# Side-chain swaps in a minibinder against a sigma-70 region 2 domain protein

The binder covers an almost entirely helical surface of a sigma-70 region 2 domain protein from Granulicella tundricola, where aromatic and methionine side chains lie among polar and charged ones, many of them acidic.

Target sequence: MSTAGVFAQSDAILFARVQAGDEKVMGLLYDLYSSVVYSIALAVVSSTDNAEDVLHETFMQLWREPTSFALRDGSLKASLATSTFRRAVQVRDKYQAAAFTASKNKEETL

Starting sequence of the 80-residue minibinder: QRDERFLEFLEILLEFQRALRRLVRAFKKNGGSKKDLKKAFDIVLKKYSKKIAKKAPGLDLDFVDRILRRQVERILALFQ

Predicted complex (target, then binder):
């Protein structure tokens, strides 16, 4: 029995532990991946506050609804990156829409 | 049933990271030393450890300490 097979499945094991409510594994995942998640978010939203919100919401979703994360690639890192990217885009688009509306409102009142 | 205690911990952890990153930015802007930044980080760490103990009681203290100190090390590295 190869130990290489066990290491190749470590994300799947960690993910199963998160699904079982293991707070210590959740902390390990945060330590492992929070910097990557933040970097992806920041690249999309270009705002440190918004990137911090995306980081927070990504890990909140992982804890609240772990089954919503797909491990189709067999990598929890890849799933987190995908979820982060999608959330960051939503946040970016929301603020772009809000900024446009605010600009139109100012113009009308002037 | 998900534990609301862990959700509170994540909220406080976000605040902690924001505080640390703001200190890095402030020290870079004002030419502060890494030695002084570490002292400021230790103050923030102590404050947020107390806040977690109060707002998310019953979490494993070794778990909380490990997470907070790891974030300190990672965010301090941004100062270099």
């Amino acid at each position: 029995m190869s130990t290489a097979g066990v290491f190749a499945q470590s994300d799947a094991i960690l993910f199963a532990r998160v699904q079982a409510g293991d707070e210590k594994v959740m902390g390990l995942l945060y330590d492992l991946y929070s910097s990557v998640v933040y970097s992806i978010a920041l690249a999309v939203v270009s705002s440190t506050d918004n990137a911090e919100d995306v980081l927070h919401e990504t890990f909140m979703q992982l804890w609240r609804e772990p089954t919503s994360f797909a491990l189709r690639d067999g990598s929890l890192k890849a799933s987190l990156a995908t979820s982060t990217f999608r959330r960051a885009v939503q946040v970016r688009d929301k603020y772009q829409a809000a900024a446009f509306t605010a600009s139109k409102n100012k113009e009308e009142t002037l | 049933q998900r534990d609301e205690r862990f959700l509170e911990f994540l909220e406080i952890l976000l605040e902690f990271q924001r505080a640390l990153r703001r200190l890095v930015r402030a020290f870079k802007k004002n030419g502060g030393s890494k030695k002084d930044l570490k002292k400021a980080f230790d103050i923030v760490l102590k404050k947020y450890s107390k806040k977690i103990a109060k707002k998310a009681p019953g979490l494993d203290l070794d778990f909380v300490d490990r997470i907070l100190r790891r974030q300190v090390e990672r965010i301090l590295a941004l100062f270099q």

All structures and outcomes here come from computation, and none has been measured. Each mutant is made from, and compared with, the template, meaning the best design so far. Swaps always refer to binder residues.

1. L7M, in helix 1, is expected to leave affinity about the same. Methionine keeps the position hydrophobic while adding flexibility, but neither this mutant nor the starting design can be placed reliably on the target, so there are no contacts to compare. The starting design remains the template.

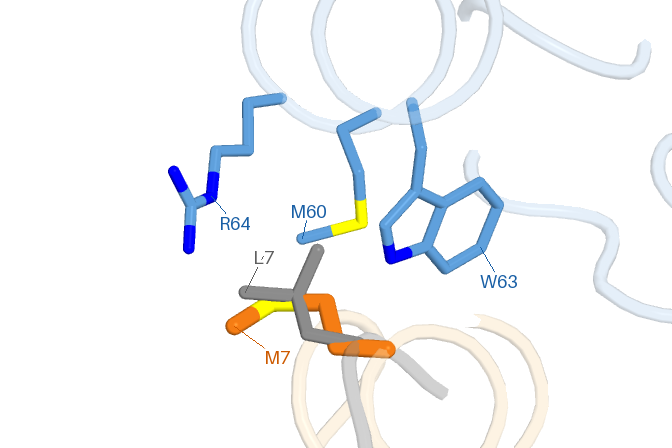
L7M with target M60, W63 and R64, showing the old side chain in gray, the new one in orange and target residues in blue. These views use one predicted model apiece and draw its polar contacts as dashes; the discussion ignores those that don't recur across predictions.

2. E11S, also in helix 1, makes no appreciable difference to predicted affinity. A long acidic side chain gives way to a small, neutral hydroxyl, and the binding mode stays uncertain. The swap is not kept.

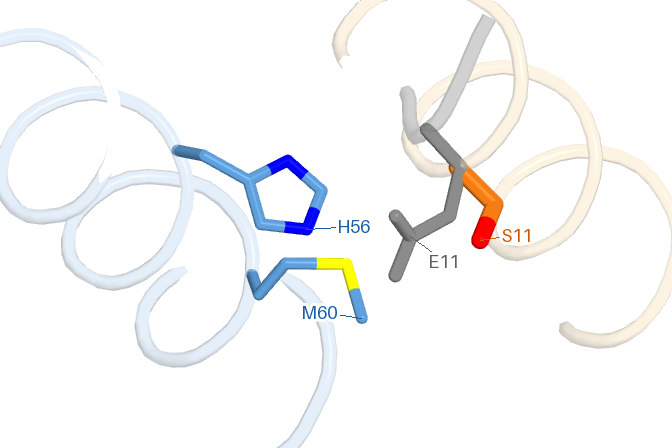
E11S with target H56 and M60.

3. R5I is expected to reduce affinity and is set aside. It replaces a positive charge early in helix 1 with a branched hydrophobic group. With no dependable complex for either design, contacts cannot explain the loss.

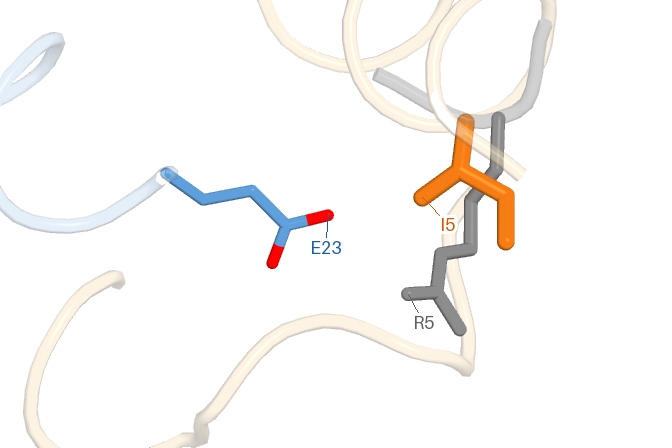
R5I with target E23.

4. F6Y+D60E lowers predicted affinity. One swap adds a hydroxyl to a ring in helix 1, and the other lengthens an acidic side chain in a loop. The binder's placement is still unresolved and the two effects cannot be separated. Neither swap is retained.

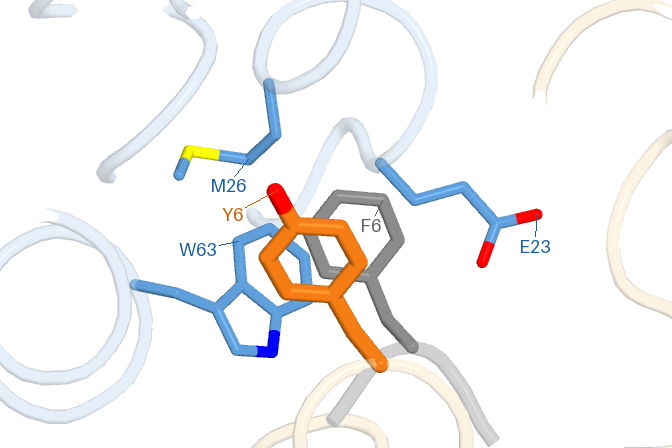
F6Y with target E23, M26 and W63.

5. For D3L, in the loop before helix 1, the expectation is reduced affinity. Exchanging aspartate for a hydrophobic side chain does not settle how the binder sits, leaving no structural explanation. The template is unchanged.

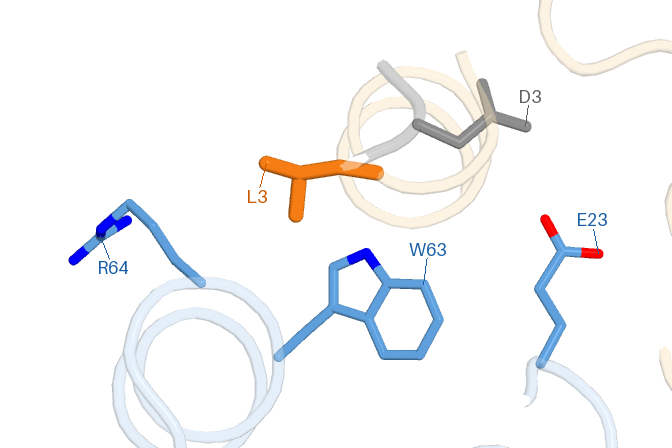
D3L with target E23, W63 and R64.

6. D3S is expected to enhance affinity. The binder now takes a well-defined position, with S3 hydrogen-bonding to target E23 and, through its backbone, to target W63. Since leucine also removes the charge yet fares worse, the likely advantage is a small polar group that can donate a hydrogen bond to E23, which aspartate would repel. This mutant becomes the template.

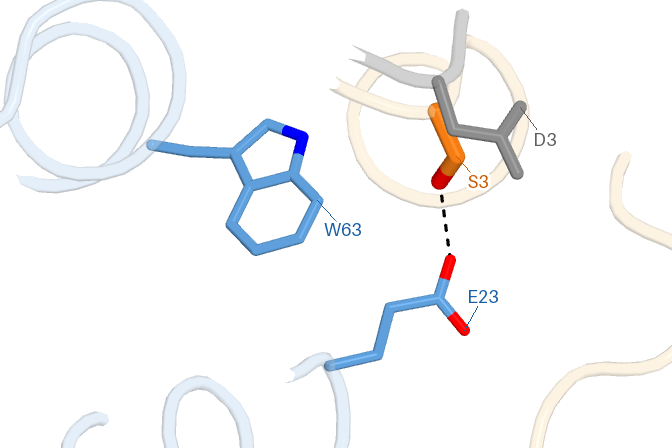
D3S with target E23 and W63.

7. Q17N, in helix 1, brings a large gain in predicted affinity and is carried forward. Glutamine hydrogen-bonds to target Y30, whereas asparagine lies against target E52 and hydrogen-bonds to it. Binder R21 also comes to rest on target Y38. An amide one methylene shorter may let this part of the helix seat more closely.

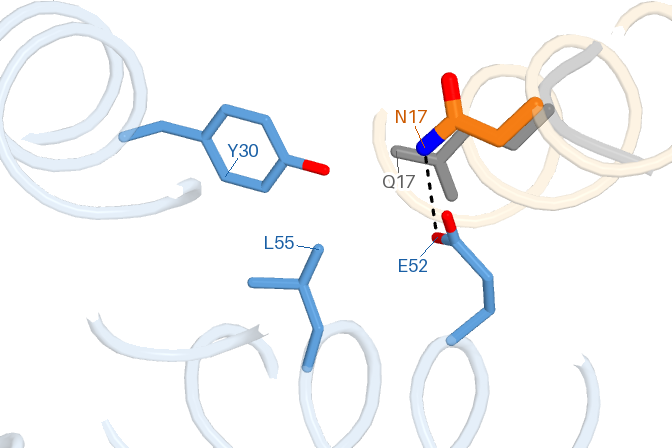
Q17N with target Y30, E52 and L55.

8. Q71R, in helix 3, is expected to reduce affinity. Glutamine only grazes target Y30 and S34, while arginine forms a hydrogen bond to S34, and binder I67 gains contact with target D31. These added contacts do not account for the decline. The template keeps Q71.

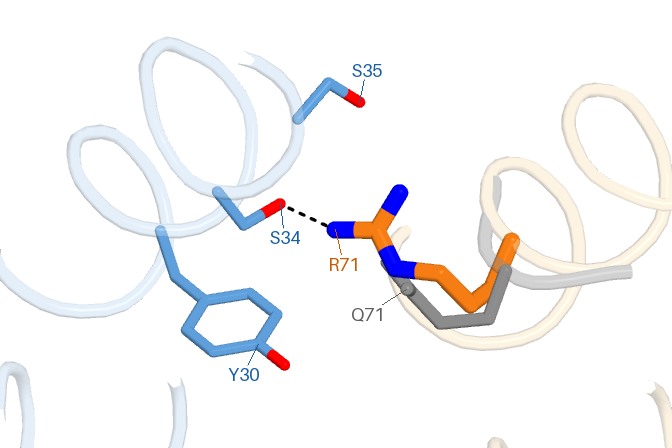
Q71R with target Y30, S34 and S35.

9. With R2N, in the N-terminal loop, predicted affinity falls sharply. Arginine hydrogen-bonds to the target backbone at V18, Q19 and W63 and lies against Q19, W63 and P66. Asparagine bonds to the backbone of target G21 and W63 and packs only against W63. Farther away, binder E11 loses its hydrogen bond to target H56, and binder R21 loses its hold on target Y38. The long arginine appears to anchor the placement of the whole helix, and it stays.

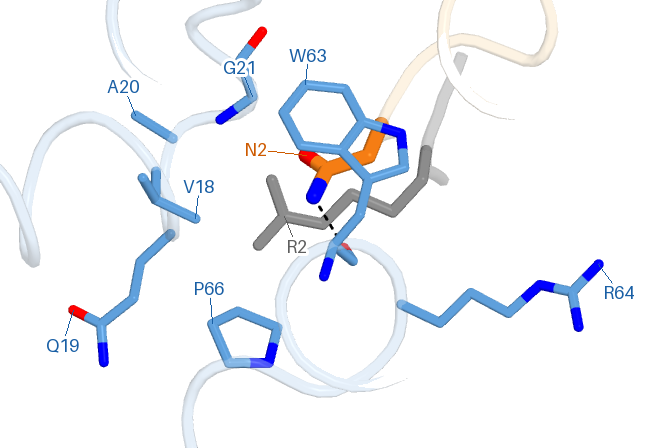
R2N with target V18, Q19, G21, W63 and P66.

10. R21E+R25L, in helix 1, is expected to reduce affinity. R21 forms a salt bridge with target E52 and a hydrogen bond with target Y38; glutamate forfeits both and puts negative charge near target D49 and E52. R25 only brushes target T48 and D49, and leucine finds no lasting partner. Repulsion is the likelier cause, despite a new hydrogen bond from binder Q71 to target S34, but neither swap is tested alone. Both are dropped.

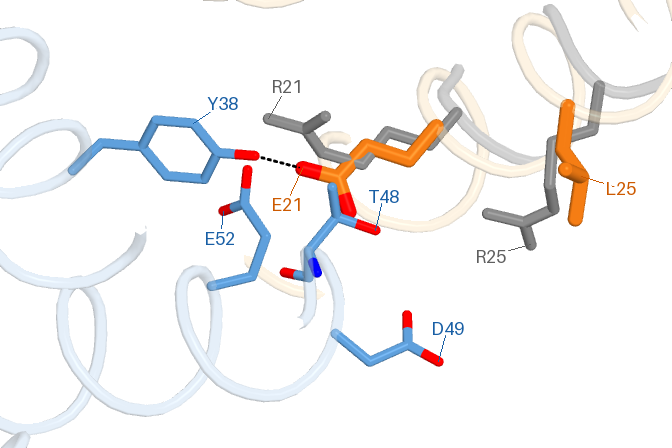
R21E+R25L with target Y38, T48, D49 and E52.

11. L10W causes a large loss of predicted affinity. From helix 1, leucine nestles against target Y30, F59 and M60 while its backbone hydrogen-bonds to target H56. With tryptophan, the binder no longer has a reliable placement, suggesting that the indole is too bulky for this hydrophobic patch. L10 is retained.

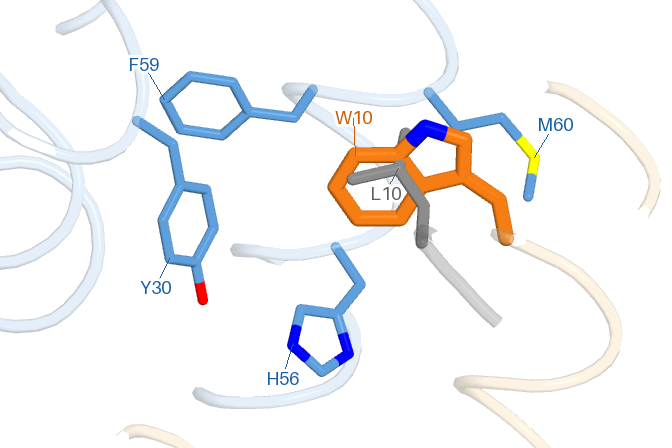
L10W with target Y30, H56, F59 and M60.

12. L14S, one helical turn along, is expected to reduce affinity and is not adopted. Leucine rests against target E52 and H56, but serine reaches only H56, although binder R70 gains packing against target D31. Even these polar target residues have carbon surfaces that a larger nonpolar side chain probably covers better.

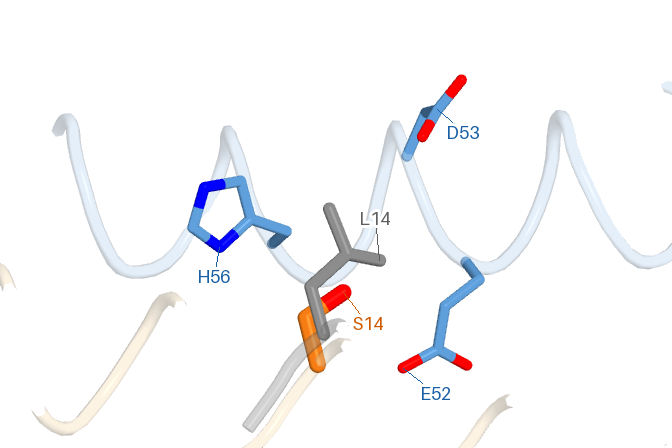
L14S with target E52, D53 and H56.

13. R18Y+R74Q is expected to reduce affinity greatly. In helix 1, tyrosine replaces a salt bridge to target D53 with a hydrogen bond and leans on target D49. In helix 3, R74 lies against target S35 and pairs with target E52, whereas glutamine only hydrogen-bonds to S35. Binder R70 adds a bond to the backbone of target D31. Lost charge pairing is a plausible cause, though each swap's share is unknown. The template stands.

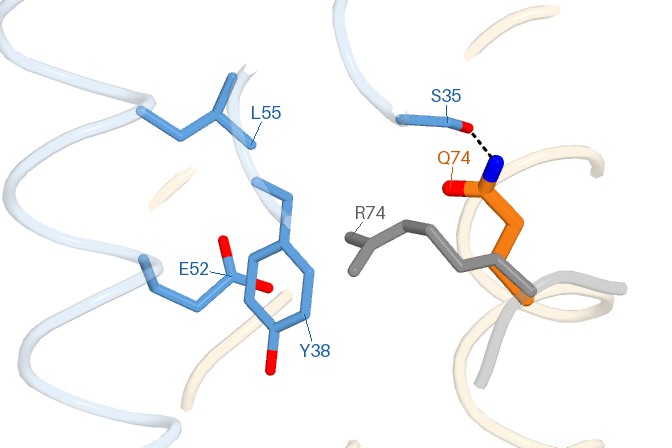
R74Q with target S35, Y38, E52 and L55.

14. Predicted affinity declines with R70M, in helix 3. The salt bridge to target D31 gives way to packing against target Y30 and D31, and binder I67 also meets D31. Nonpolar contact seems a poor substitute for a countercharge beside this carboxylate, and R70 stays.

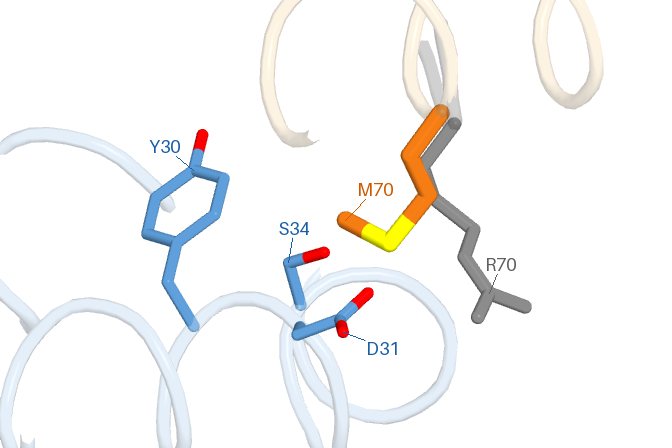
R70M with target Y30, D31 and S34.

15. L7A+R74K is expected to enhance affinity. Leucine touches target M60, W63 and R64, while alanine keeps only M60. Lysine trades arginine's salt bridge with target E52 for hydrogen bonds to target S34 and S35. Binder S3 settles against target W63, and binder R2 releases target V18 and Q19. The smaller side chains may allow a better overall fit, but neither can be credited alone. Both enter the template.

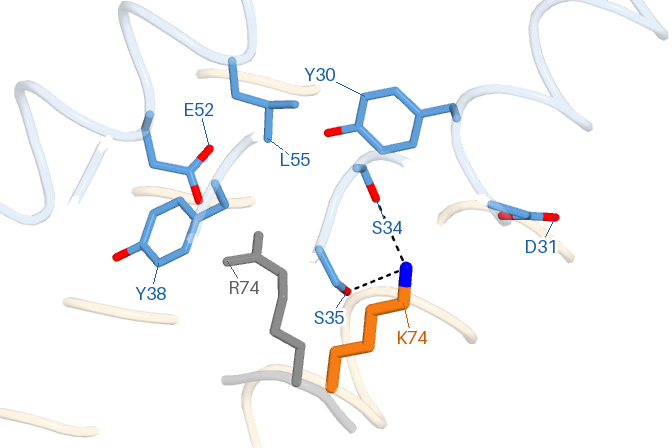
R74K with target D31, S34, S35, Y38 and E52.

16. L13I, in helix 1, lowers expected affinity and is discarded. Both isomers contact target Y30. Binder R2 gains hydrogen bonds to the target backbone at V18, Q19 and W63, while binder S3 loses its packing against W63. The contacts give no clear reason; isoleucine's β-branch may suit the helix less well.

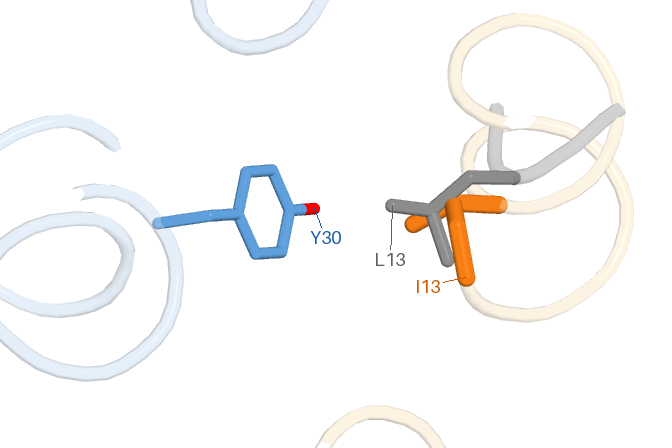
L13I with target Y30.

17. K74E leaves predicted affinity essentially unchanged. Glutamate keeps the hydrogen bond to target S35 but not the one to S34, and binder L10 gains contact with target Y30. Tolerance of the reversal suggests that positive charge is not essential here. The template keeps lysine.

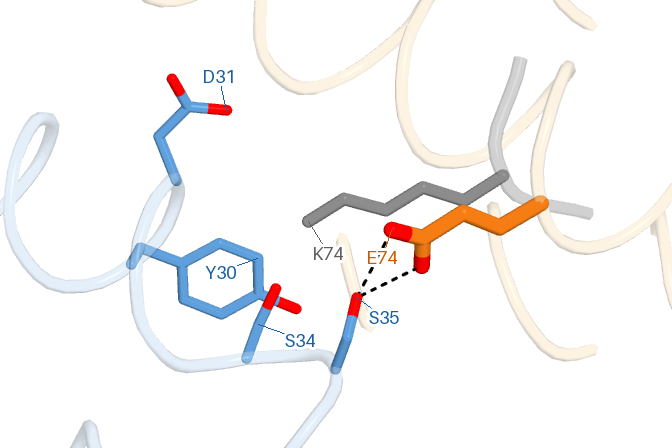
K74E with target Y30, D31, S34 and S35.

18. F6V is expected to have little effect on affinity. Valine touches target E23, M26 and W63 just as phenylalanine does, and binder R2 gains hydrogen bonds to the target backbone at V18, Q19 and W63. The aromatic ring seems dispensable, but the swap is not carried forward.

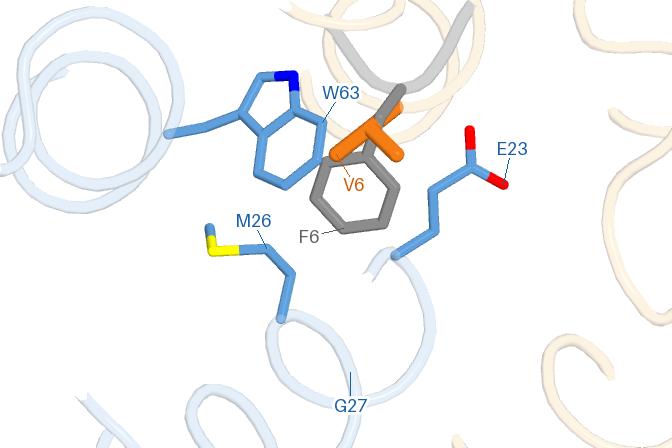
F6V with target E23, M26, G27 and W63.

19. R5H is expected to enhance affinity and joins the template. Arginine lies against target E23 in a salt bridge, whereas histidine has no persistent target contact. Binder R2 recovers its bonds to the backbone of target V18 and Q19 and its packing against Q19. Meanwhile, binder S3 and L10 lose packing against target W63 and F59, respectively, and binder R21 loses its hydrogen bond to target Y38. The benefit may be indirect, through R2. Removing arginine is not always enough, since R5I fares worse in the starting design.

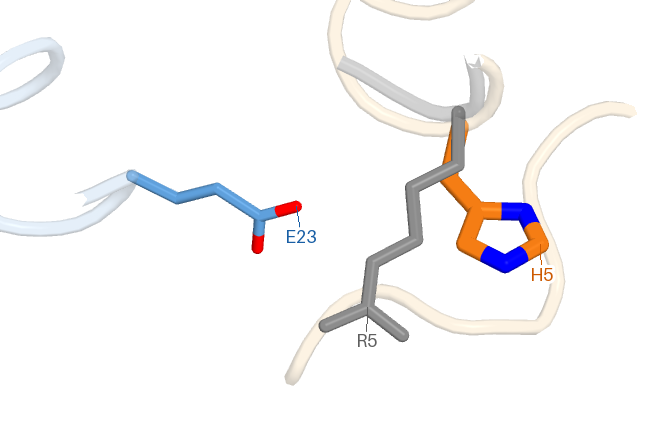
R5H with target E23.

The best design overall is D3S+R5H+L7A+Q17N+R74K, with a confidently modelled interface and far higher predicted affinity than the start.

Final sequence: QRSEHFAEFLEILLEFNRALRRLVRAFKKNGGSKKDLKKAFDIVLKKYSKKIAKKAPGLDLDFVDRILRRQVEKILALFQ

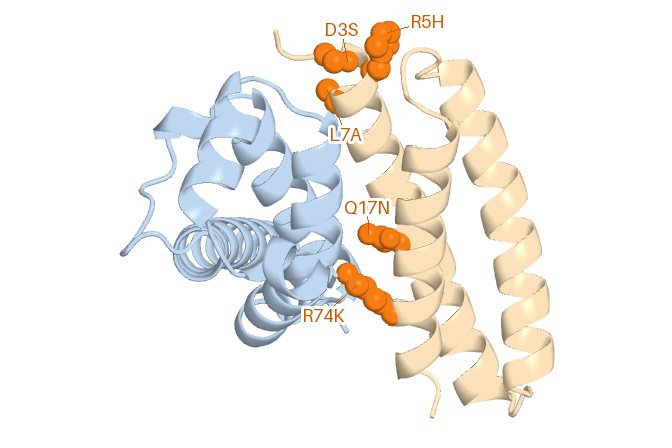
The whole final complex, with the target in pale blue, the binder in pale orange and side chains that differ from the start as orange spheres.

Against this target, the predictions favor a binder anchored at its N-terminus by a long arginine at position 2, reaching the target backbone, and a small hydrogen-bond donor at 3, facing target E23. Along helix 1, they favor leucines at 10, 13 and 14 against target Y30, E52, H56 and M60, followed by a short amide at 17 beside target E52. The acidic patches appear best matched by arginines: binder R18 and R21 at target D49, E52 and D53, and binder R70 at target D31, although only R70 is tested alone. Histidine is favored at binder position 5, as is alanine at 7 together with lysine at 74. Position 6 tolerates valine, and 74 tolerates glutamate.

The predictions argue against shortening binder R2 or L14, placing a bulky ring at 10, and using leucine at 3, isoleucine at 5 or 13, or arginine at 71. They also disfavor trading the salt bridge at 70 for nonpolar contact and, less certainly, pointing an acidic side chain at target D49 and E52.